Side-chain substitutions in a minibinder against a DUF4825 protein

The target was a DUF4825 domain-containing protein from Bacillaceae, possibly just one domain of it.

Target sequence: MNKQFIFPILLFVFLLSACTSEDELSGQTFDVAYIPGPVSQEDFDNPNRYDSIMTLEFLDGKVITNSIDYKKGTYELIDDELIVHFESDNEYLKIEFKVNESDKDFSKYSATIHNAEYEITDTEQISRFKNLTNRLIKDMPIEFLREESL

Starting minibinder: SRRVSVARIMNIPGKRFVRNLKKVIEDEDIAEIFDDEDAELTEDLLEEVYKDVKEMFEEKLKKADGEERGYVEYNILFFSILLKNRDRLFEDN

Predicted starting complex, target first:
Amino acid sequence: MNKQFIFPILLFVFLLSACTSEDELSGQTFDVAYIPGPVSQEDFDNPNRYDSIMTLEFLDGKVITNSIDYKKGTYELIDDELIVHFESDNEYLKIEFKVNESDKDFSKYSATIHNAEYEITDTEQISRFKNLTNRLIKDMPIEFLREESL
Amino acid sequence: SRRVSVARIMNIPGKRFVRNLKKVIEDEDIAEIFDDEDAELTEDLLEEVYKDVKEMFEEKLKKADGEERGYVEYNILFFSILLKNRDRLFEDN
């Protein structure tokens, strides 16, 4: 058996595994949502009782949201911190989620909004991010609802 | 007193919030406050209601197990957030 041929094959498999690992979110769309409290047990387990804050579509370090008129951003997941960053020539929005695996089958993550930072340069221009930013409340419990179809 | 819109901070329709609140309130006097469509909900009244409901869930948590614990903890956190953000409930529009 030639060890030289085995080594390239193992390296290729490693690269594929690395891409798959980085794709935990990539290729998926989630509805970031909360359930309006106070809640009964029945409503807590019902995906139809959750209200959308925003939709996030993840692809290879980039994220798109339909909630602010087709705006592209970037994301990174480090341990249990998911950071989503949207920026334009006029506005800046950074959202930090503290995520855990959800025990609800209709959700990927149970999370809280750990931090949200918003800045705008020219307040006379139409804001794309301001209305969304007003719905991002520190420590707010949310779910990343799985999108069956878009 | 300014009129209060609970929906503003959490994007919750006011009628939906009140309906949900009535499902979980044990105090009939508090539930009756929300039955009057002409009543003005003051900042102090809402803060008192939020504290009372949060305390109710904190007592439930002492006995909660398995399936019940998750939704009880959620409600405690929800009312904690409302109380911490009360200034945003009364911003001028």

All structures and binding effects were predicted from computer-built interfaces, and none was measured.

1. The first round applied p.Arg16Lys/p.Arg88Trp to the starting binder. Arg16, in helix 2, formed a salt bridge with target Asp51, while Arg88, in helix 5, hydrogen-bonded to the backbone of target Asn134. The pair was predicted to be tolerated, without gain, and was not kept. Lys16 preserved the salt bridge, and Trp88 lay against target Ile137, perhaps offsetting the lost hydrogen bond.

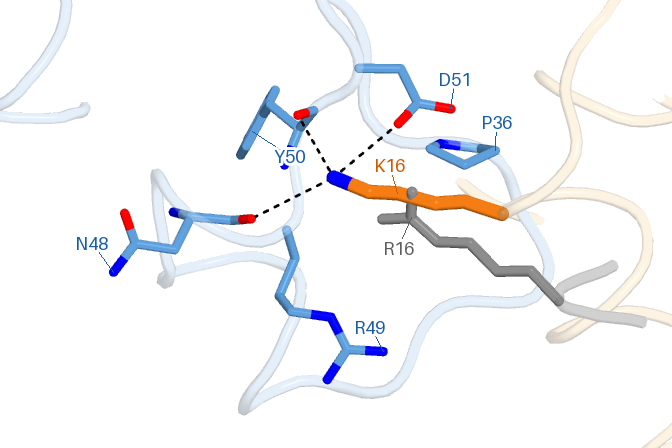
Binder p.Arg16Lys near target Arg49 and Asp51, with the old side chain gray, the new one orange and target residues blue. In every panel, a dashed line is a polar contact in that particular model; a bond that most other predictions lack is treated as absent in the text.

2. Next came p.Glu67Tyr/p.Leu77Val, both in helix 5. Glu67 had a backbone hydrogen bond with target Gln41, and Leu77 touched target Pro141. Computed binding went up sharply, making this the best design so far. Tyr67 rested on Gln41, and Val77 still met Pro141. Removing a negative charge near an acidic target loop may have helped, though neither substitution was tested alone.

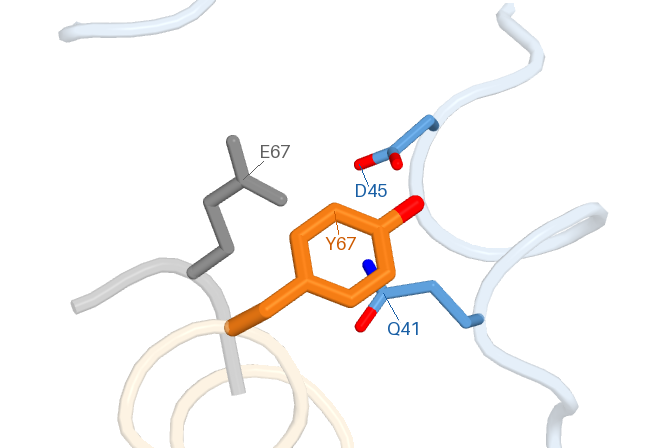
Binder p.Glu67Tyr beside target Gln41 and Asp45.

3. Before p.Pro13Ile/p.Phe17Thr/p.Ile81Val, binder Pro13 had no lasting contact, Phe17 touched target Pro38, and Ile81 covered target Asp139 and Met140. The trio was predicted to be advantageous and was carried forward. Ile13 gained a backbone hydrogen bond with target Tyr34, plausibly because isoleucine has the amide hydrogen that proline lacks. Thr17 only grazed the target, and Val81 kept the same partners.

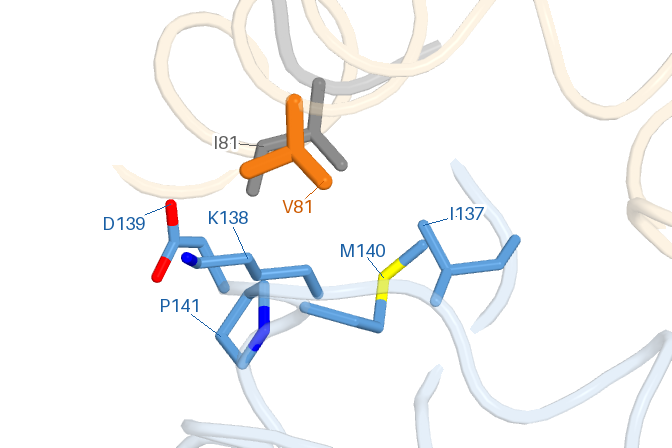
Binder p.Ile81Val beside target Asp139 and Met140.

4. The substitutions p.Ile12Val/p.Val81Arg altered a helix 1 contact with target Asn134 and the helix 5 contact with target Asp139 and Met140. Computed binding fell steeply, and the pair was dropped. No reliable complex emerged, so the cause was uncertain, but a long, charged arginine may have fitted poorly against Met140.

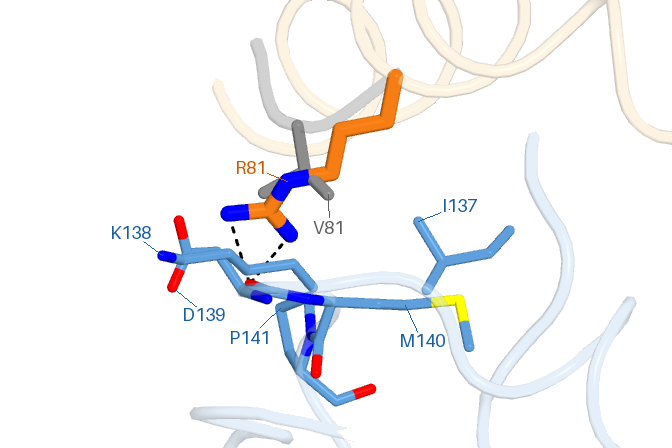
Binder p.Val81Arg with target Ile137 through Pro141.

5. In p.Thr17Phe/p.Arg88Lys, the outgoing threonine skimmed target Tyr34, Pro36 and Gly37, and the arginine hydrogen-bonded to the backbone of target Thr133, Asn134 and Leu136. Computed binding hardly moved, so the best design so far stood. Phe17 leaned on Pro36, while Lys88 retained the bonds to Thr133 and Leu136, suggesting that either basic residue could serve there.

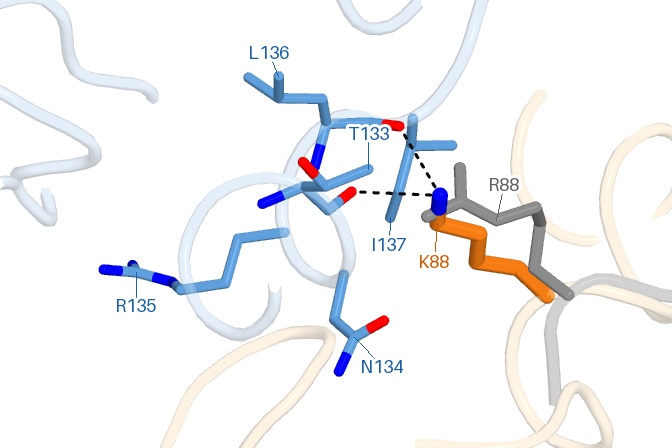
Binder p.Arg88Lys beside target Thr133, Asn134 and Leu136.

6. This round tried p.Arg16His/p.Asn75Glu/p.Val81Leu. Binder Arg16 paired with target Asp51, Asn75 hydrogen-bonded to the backbone of target Val39, and Val81 touched target Asp139 and Met140. The set was predicted to be severely damaging and was discarded. The complex could not be modelled with confidence. One possible cause was Glu75, which put a charge, with no hydrogen to donate, where an amide had met the target backbone.

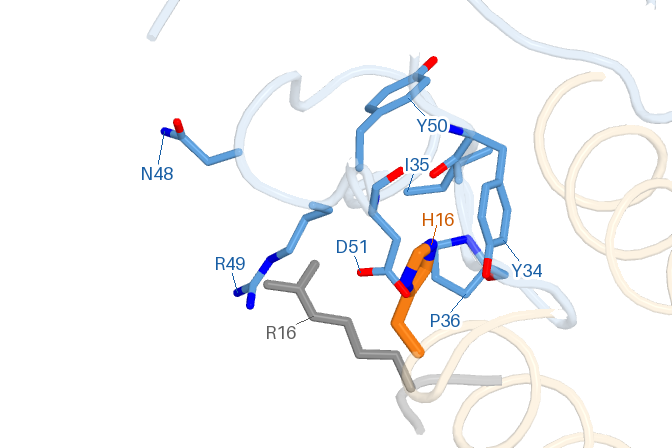
Binder p.Arg16His near target Pro36 and Asp51, with the variant laid onto the earlier design's pose.

7. With p.Gly70Ala/p.Arg88Lys, helix 5 changed at a glycine that scarcely reached target Phe44 and at the arginine bonded to the target's Thr133–Leu136 backbone. Computed binding went up, and both were adopted. Ala70 packed against Phe44, and Lys88 added contact with target Ile137. Since Lys88 had brought no gain alongside Phe17 in round 5, alanine was the likelier contributor, filling a small gap and favoring the helix.

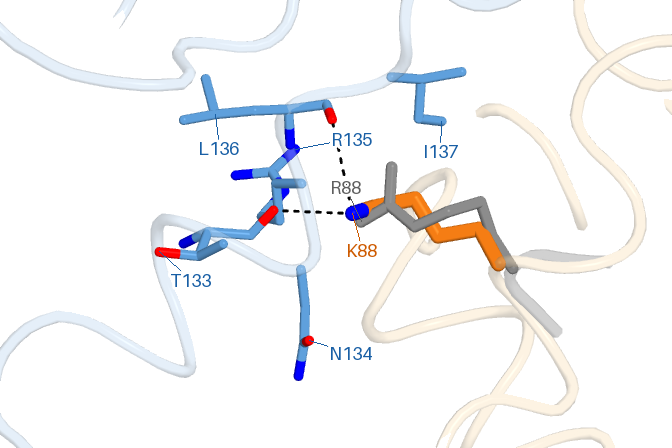
Binder p.Arg88Lys with target Thr133 through Ile137.

8. The pair p.Gly14Arg/p.Arg16Tyr replaced a loop glycine lying just within reach of target Tyr34 and Asp51, and the arginine engaging Asp51 and the backbone of target Asn48 to Tyr50. It was predicted to be highly damaging and was rejected. The binder shifted, Arg14 found no stable partner, and Tyr16 touched only target Pro36. Lost loop flexibility or the bulky ring may have displaced the binder.

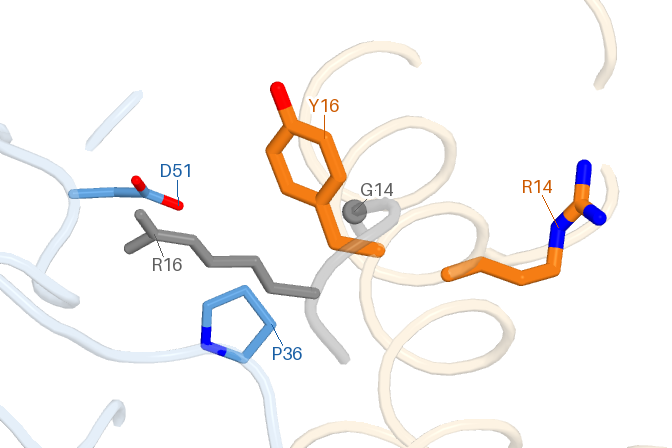
Binder p.Gly14Arg/p.Arg16Tyr near target Pro36 and Asp51, with the old binder laid onto the new pose.

9. Late in helix 5, p.Asn85Trp/p.Lys88Leu changed residues that both touched target Ile137. Asn85 also hydrogen-bonded to the backbone of target Lys138, and Lys88 to that of target Thr133 and Leu136. Computed binding went down, and neither was kept. Trp85 held the Lys138 bond and added one to target Asp139, but Leu88 touched only Ile137, so its missing polar tip may have been the cost.

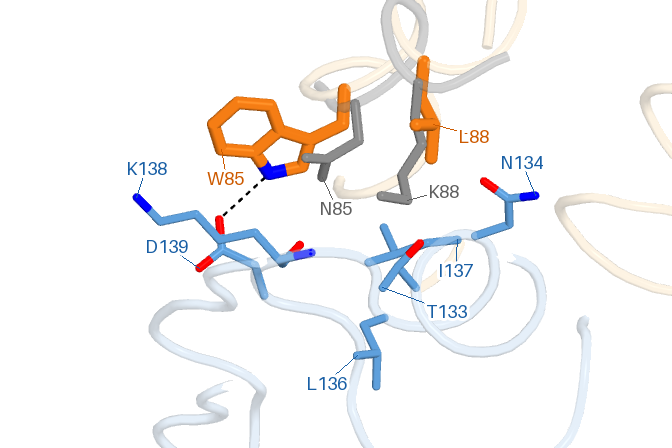
Binder p.Asn85Trp/p.Lys88Leu with target Thr133, Leu136, Ile137 and Asp139.

10. The next round made p.Ala70Ile/p.Phe78Ser/p.Asn85Ala. Ala70 touched target Phe44, Phe78 lay across target Tyr34, Pro36, Gly37 and Met140, and Asn85 bonded to the backbone of target Lys138. A large drop in computed binding ruled the set out. Ile70 still reached Phe44, but Ala85 lost its hydrogen bond. Ser78 bonded to the Gly37 backbone and touched target Pro141, probably a poor exchange for the ring's broad nonpolar contact.

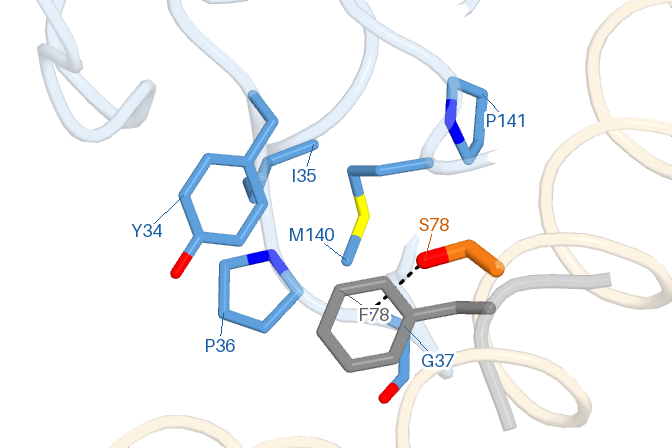
Binder p.Phe78Ser among target Tyr34, Pro36, Gly37 and Met140.

11. For p.Ile12Tyr/p.Val81Asp, the original isoleucine rested on target Asn134 and Ile137, and the valine on target Asp139 and Met140. The pair was predicted to be very damaging and was set aside. No trustworthy binding mode was found. Asp81 may have been repelled by Asp139, although, as in round 4, position 12 could equally have been responsible.

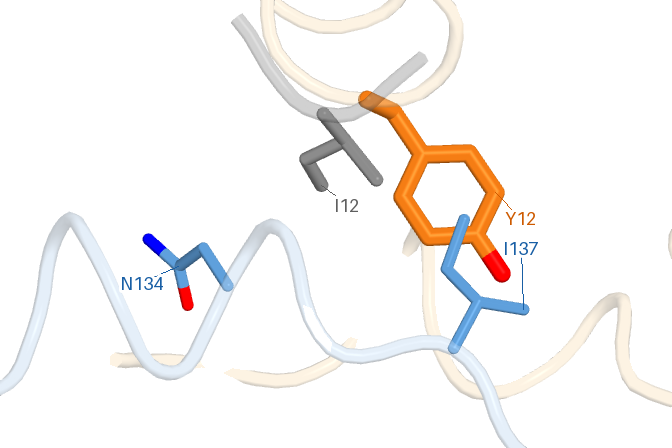
Binder p.Ile12Tyr near target Asn134 and Ile137, with the variant laid onto the earlier design's pose.

12. Ahead of p.Ile13Leu/p.Asn20Asp/p.Phe79Val, binder Ile13 had its backbone bond with target Tyr34, Asn20 hydrogen-bonded to the backbone of target Pro36, and Phe79 covered target Gly37 and Pro38. Computed binding went far down, and the best design so far stayed. Leu13 touched Pro36 instead, and Val79 lost steady contact. Asp20 formed a salt bridge with target Arg49 but sat near the like charge of target Asp43. Together they probably loosened the hold on the Pro36–Pro38 loop.

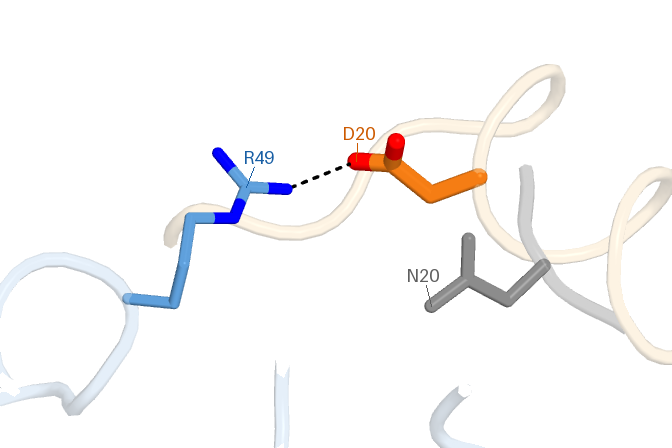
Binder p.Asn20Asp near target Arg49, with the old binder laid onto the new pose.

13. The substitutions p.Lys88Leu/p.Asn93Val involved the lysine bonded to the target backbone at Thr133 and Leu136, and a terminal asparagine that brushed target Lys130 and Asn134. They were predicted to be damaging and were not retained. Leu88 again touched only target Ile137, and Val93 had no persistent partner. Echoing round 9, this suggested that leucine could not make up for lysine's hydrogen bonds, though the larger tryptophan had been tolerated in an earlier design.

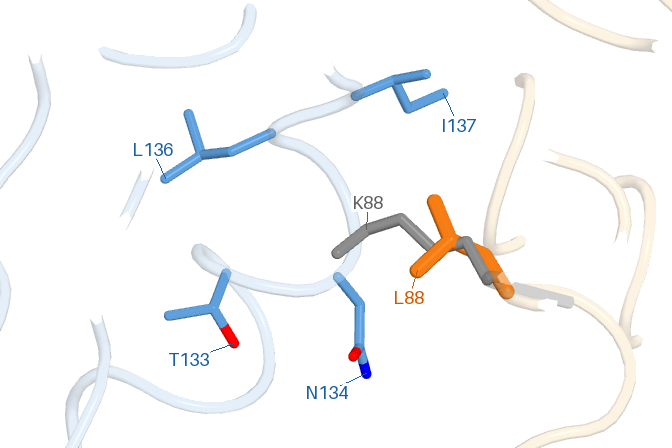
Binder p.Lys88Leu beside target Thr133, Leu136 and Ile137.

14. In helix 5, p.Tyr71Leu/p.Asn75Leu replaced a ring lying on target Ser40, Gln41 and Phe44 and the amide bonded to the backbone of target Val39. Computed binding dropped heavily, so both were abandoned. Leu71 lost Gln41, while Leu75 touched target Gly37 and Pro38 without a hydrogen bond. Leaving the Val39 backbone without that partner was a plausible cause.

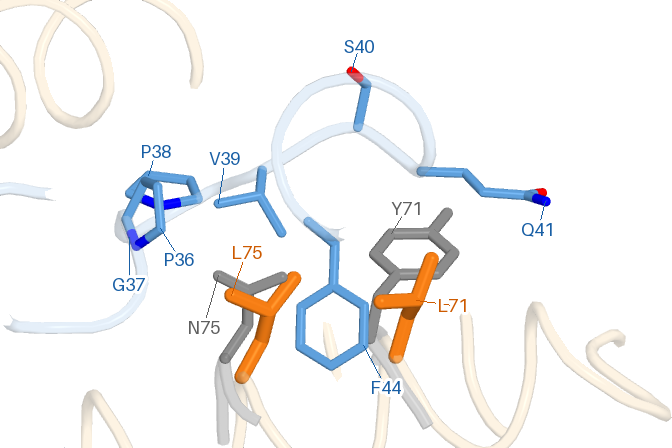
Binder p.Tyr71Leu/p.Asn75Leu along target Pro36 to Gln41 and Phe44.

15. The set p.Tyr71Phe/p.Phe78Tyr/p.Phe79Tyr removed a hydroxyl from the ring on target Ser40, Gln41 and Phe44 and added hydroxyls to the rings around target Gly37. It was predicted to be damaging and was not adopted. All the rings kept their partners, and Tyr79 even bonded to the Gly37 backbone. Binder Arg16 and Val53 lost their links to target Tyr50 and Pro38, respectively, but the contacts offered no clear explanation.

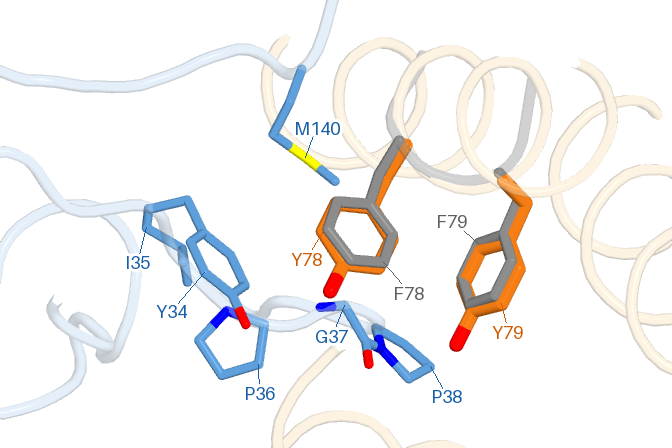
Binder p.Phe78Tyr/p.Phe79Tyr around target Pro36, Gly37, Pro38 and Met140.

16. The pair p.Arg16Val/p.Tyr71Arg replaced the arginine engaging target Asp51 and the neighboring backbone, and the tyrosine on target Ser40, Gln41 and Phe44. Both together were predicted to be tolerated, with no improvement, and were not carried forward. Val16 touched only target Pro36. Arg71 kept the tyrosine's partners and hydrogen-bonded to Gln41 and the backbone of target Val39. These bonds may have compensated, or the salt bridge may have mattered little.

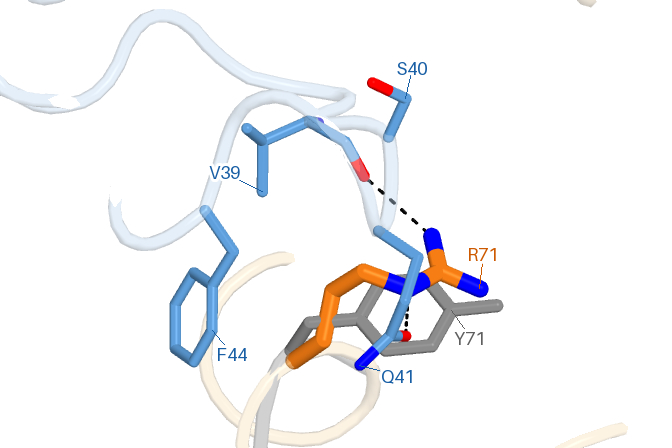
Binder p.Tyr71Arg beside target Val39, Ser40, Gln41 and Phe44.

The best design overall came from round 7 and carried p.Pro13Ile/p.Phe17Thr/p.Glu67Tyr/p.Gly70Ala/p.Leu77Val/p.Ile81Val/p.Arg88Lys. Its interface was modelled with confidence, and its predicted binding was far better than the starting binder's.

Final minibinder: SRRVSVARIMNIIGKRTVRNLKKVIEDEDIAEIFDDEDAELTEDLLEEVYKDVKEMFEEKLKKADGYERAYVEYNIVFFSVLLKNRDKLFEDN

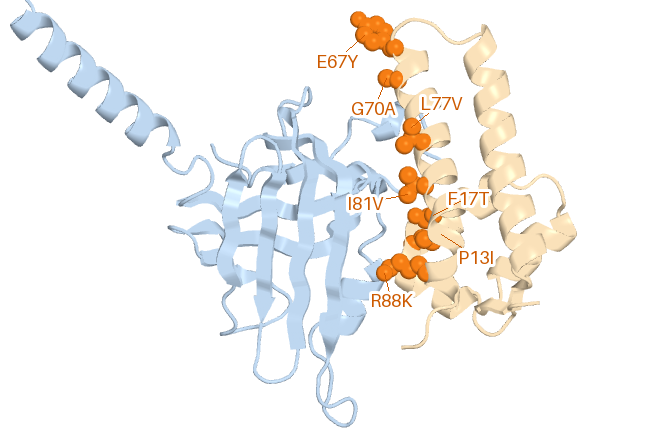
The final complex, with the target pale blue, the binder pale orange and side chains that differ from the start as orange spheres.

Although substitutions were only tested in groups, the predictions favored a binder that surrounded the target's Pro36–Val39 loop with nonpolar side chains and hydrogen-bonded to its backbone. On the binder, this meant phenylalanine at 78 and 79, supported by Leu21, Val24 and Tyr74, and neutral amides at 20 and 75. Compact residues suited the flanks: Ala70 against target Phe44, Val77 against target Pro141, and Val81 against target Met140. Isoleucine served at binder positions 12 and 13, and lysine or arginine at 88 reached the target's Thr133–Leu136 backbone. Position 71 took tyrosine, or arginine together with Val16, so the salt bridge from binder Arg16 to target Asp51 appeared replaceable. The predictions disfavored designs with acids at binder positions 20 or 75, charges at 81, small residues at 78 or 79, rings at 16, or leucine at 75 or 88.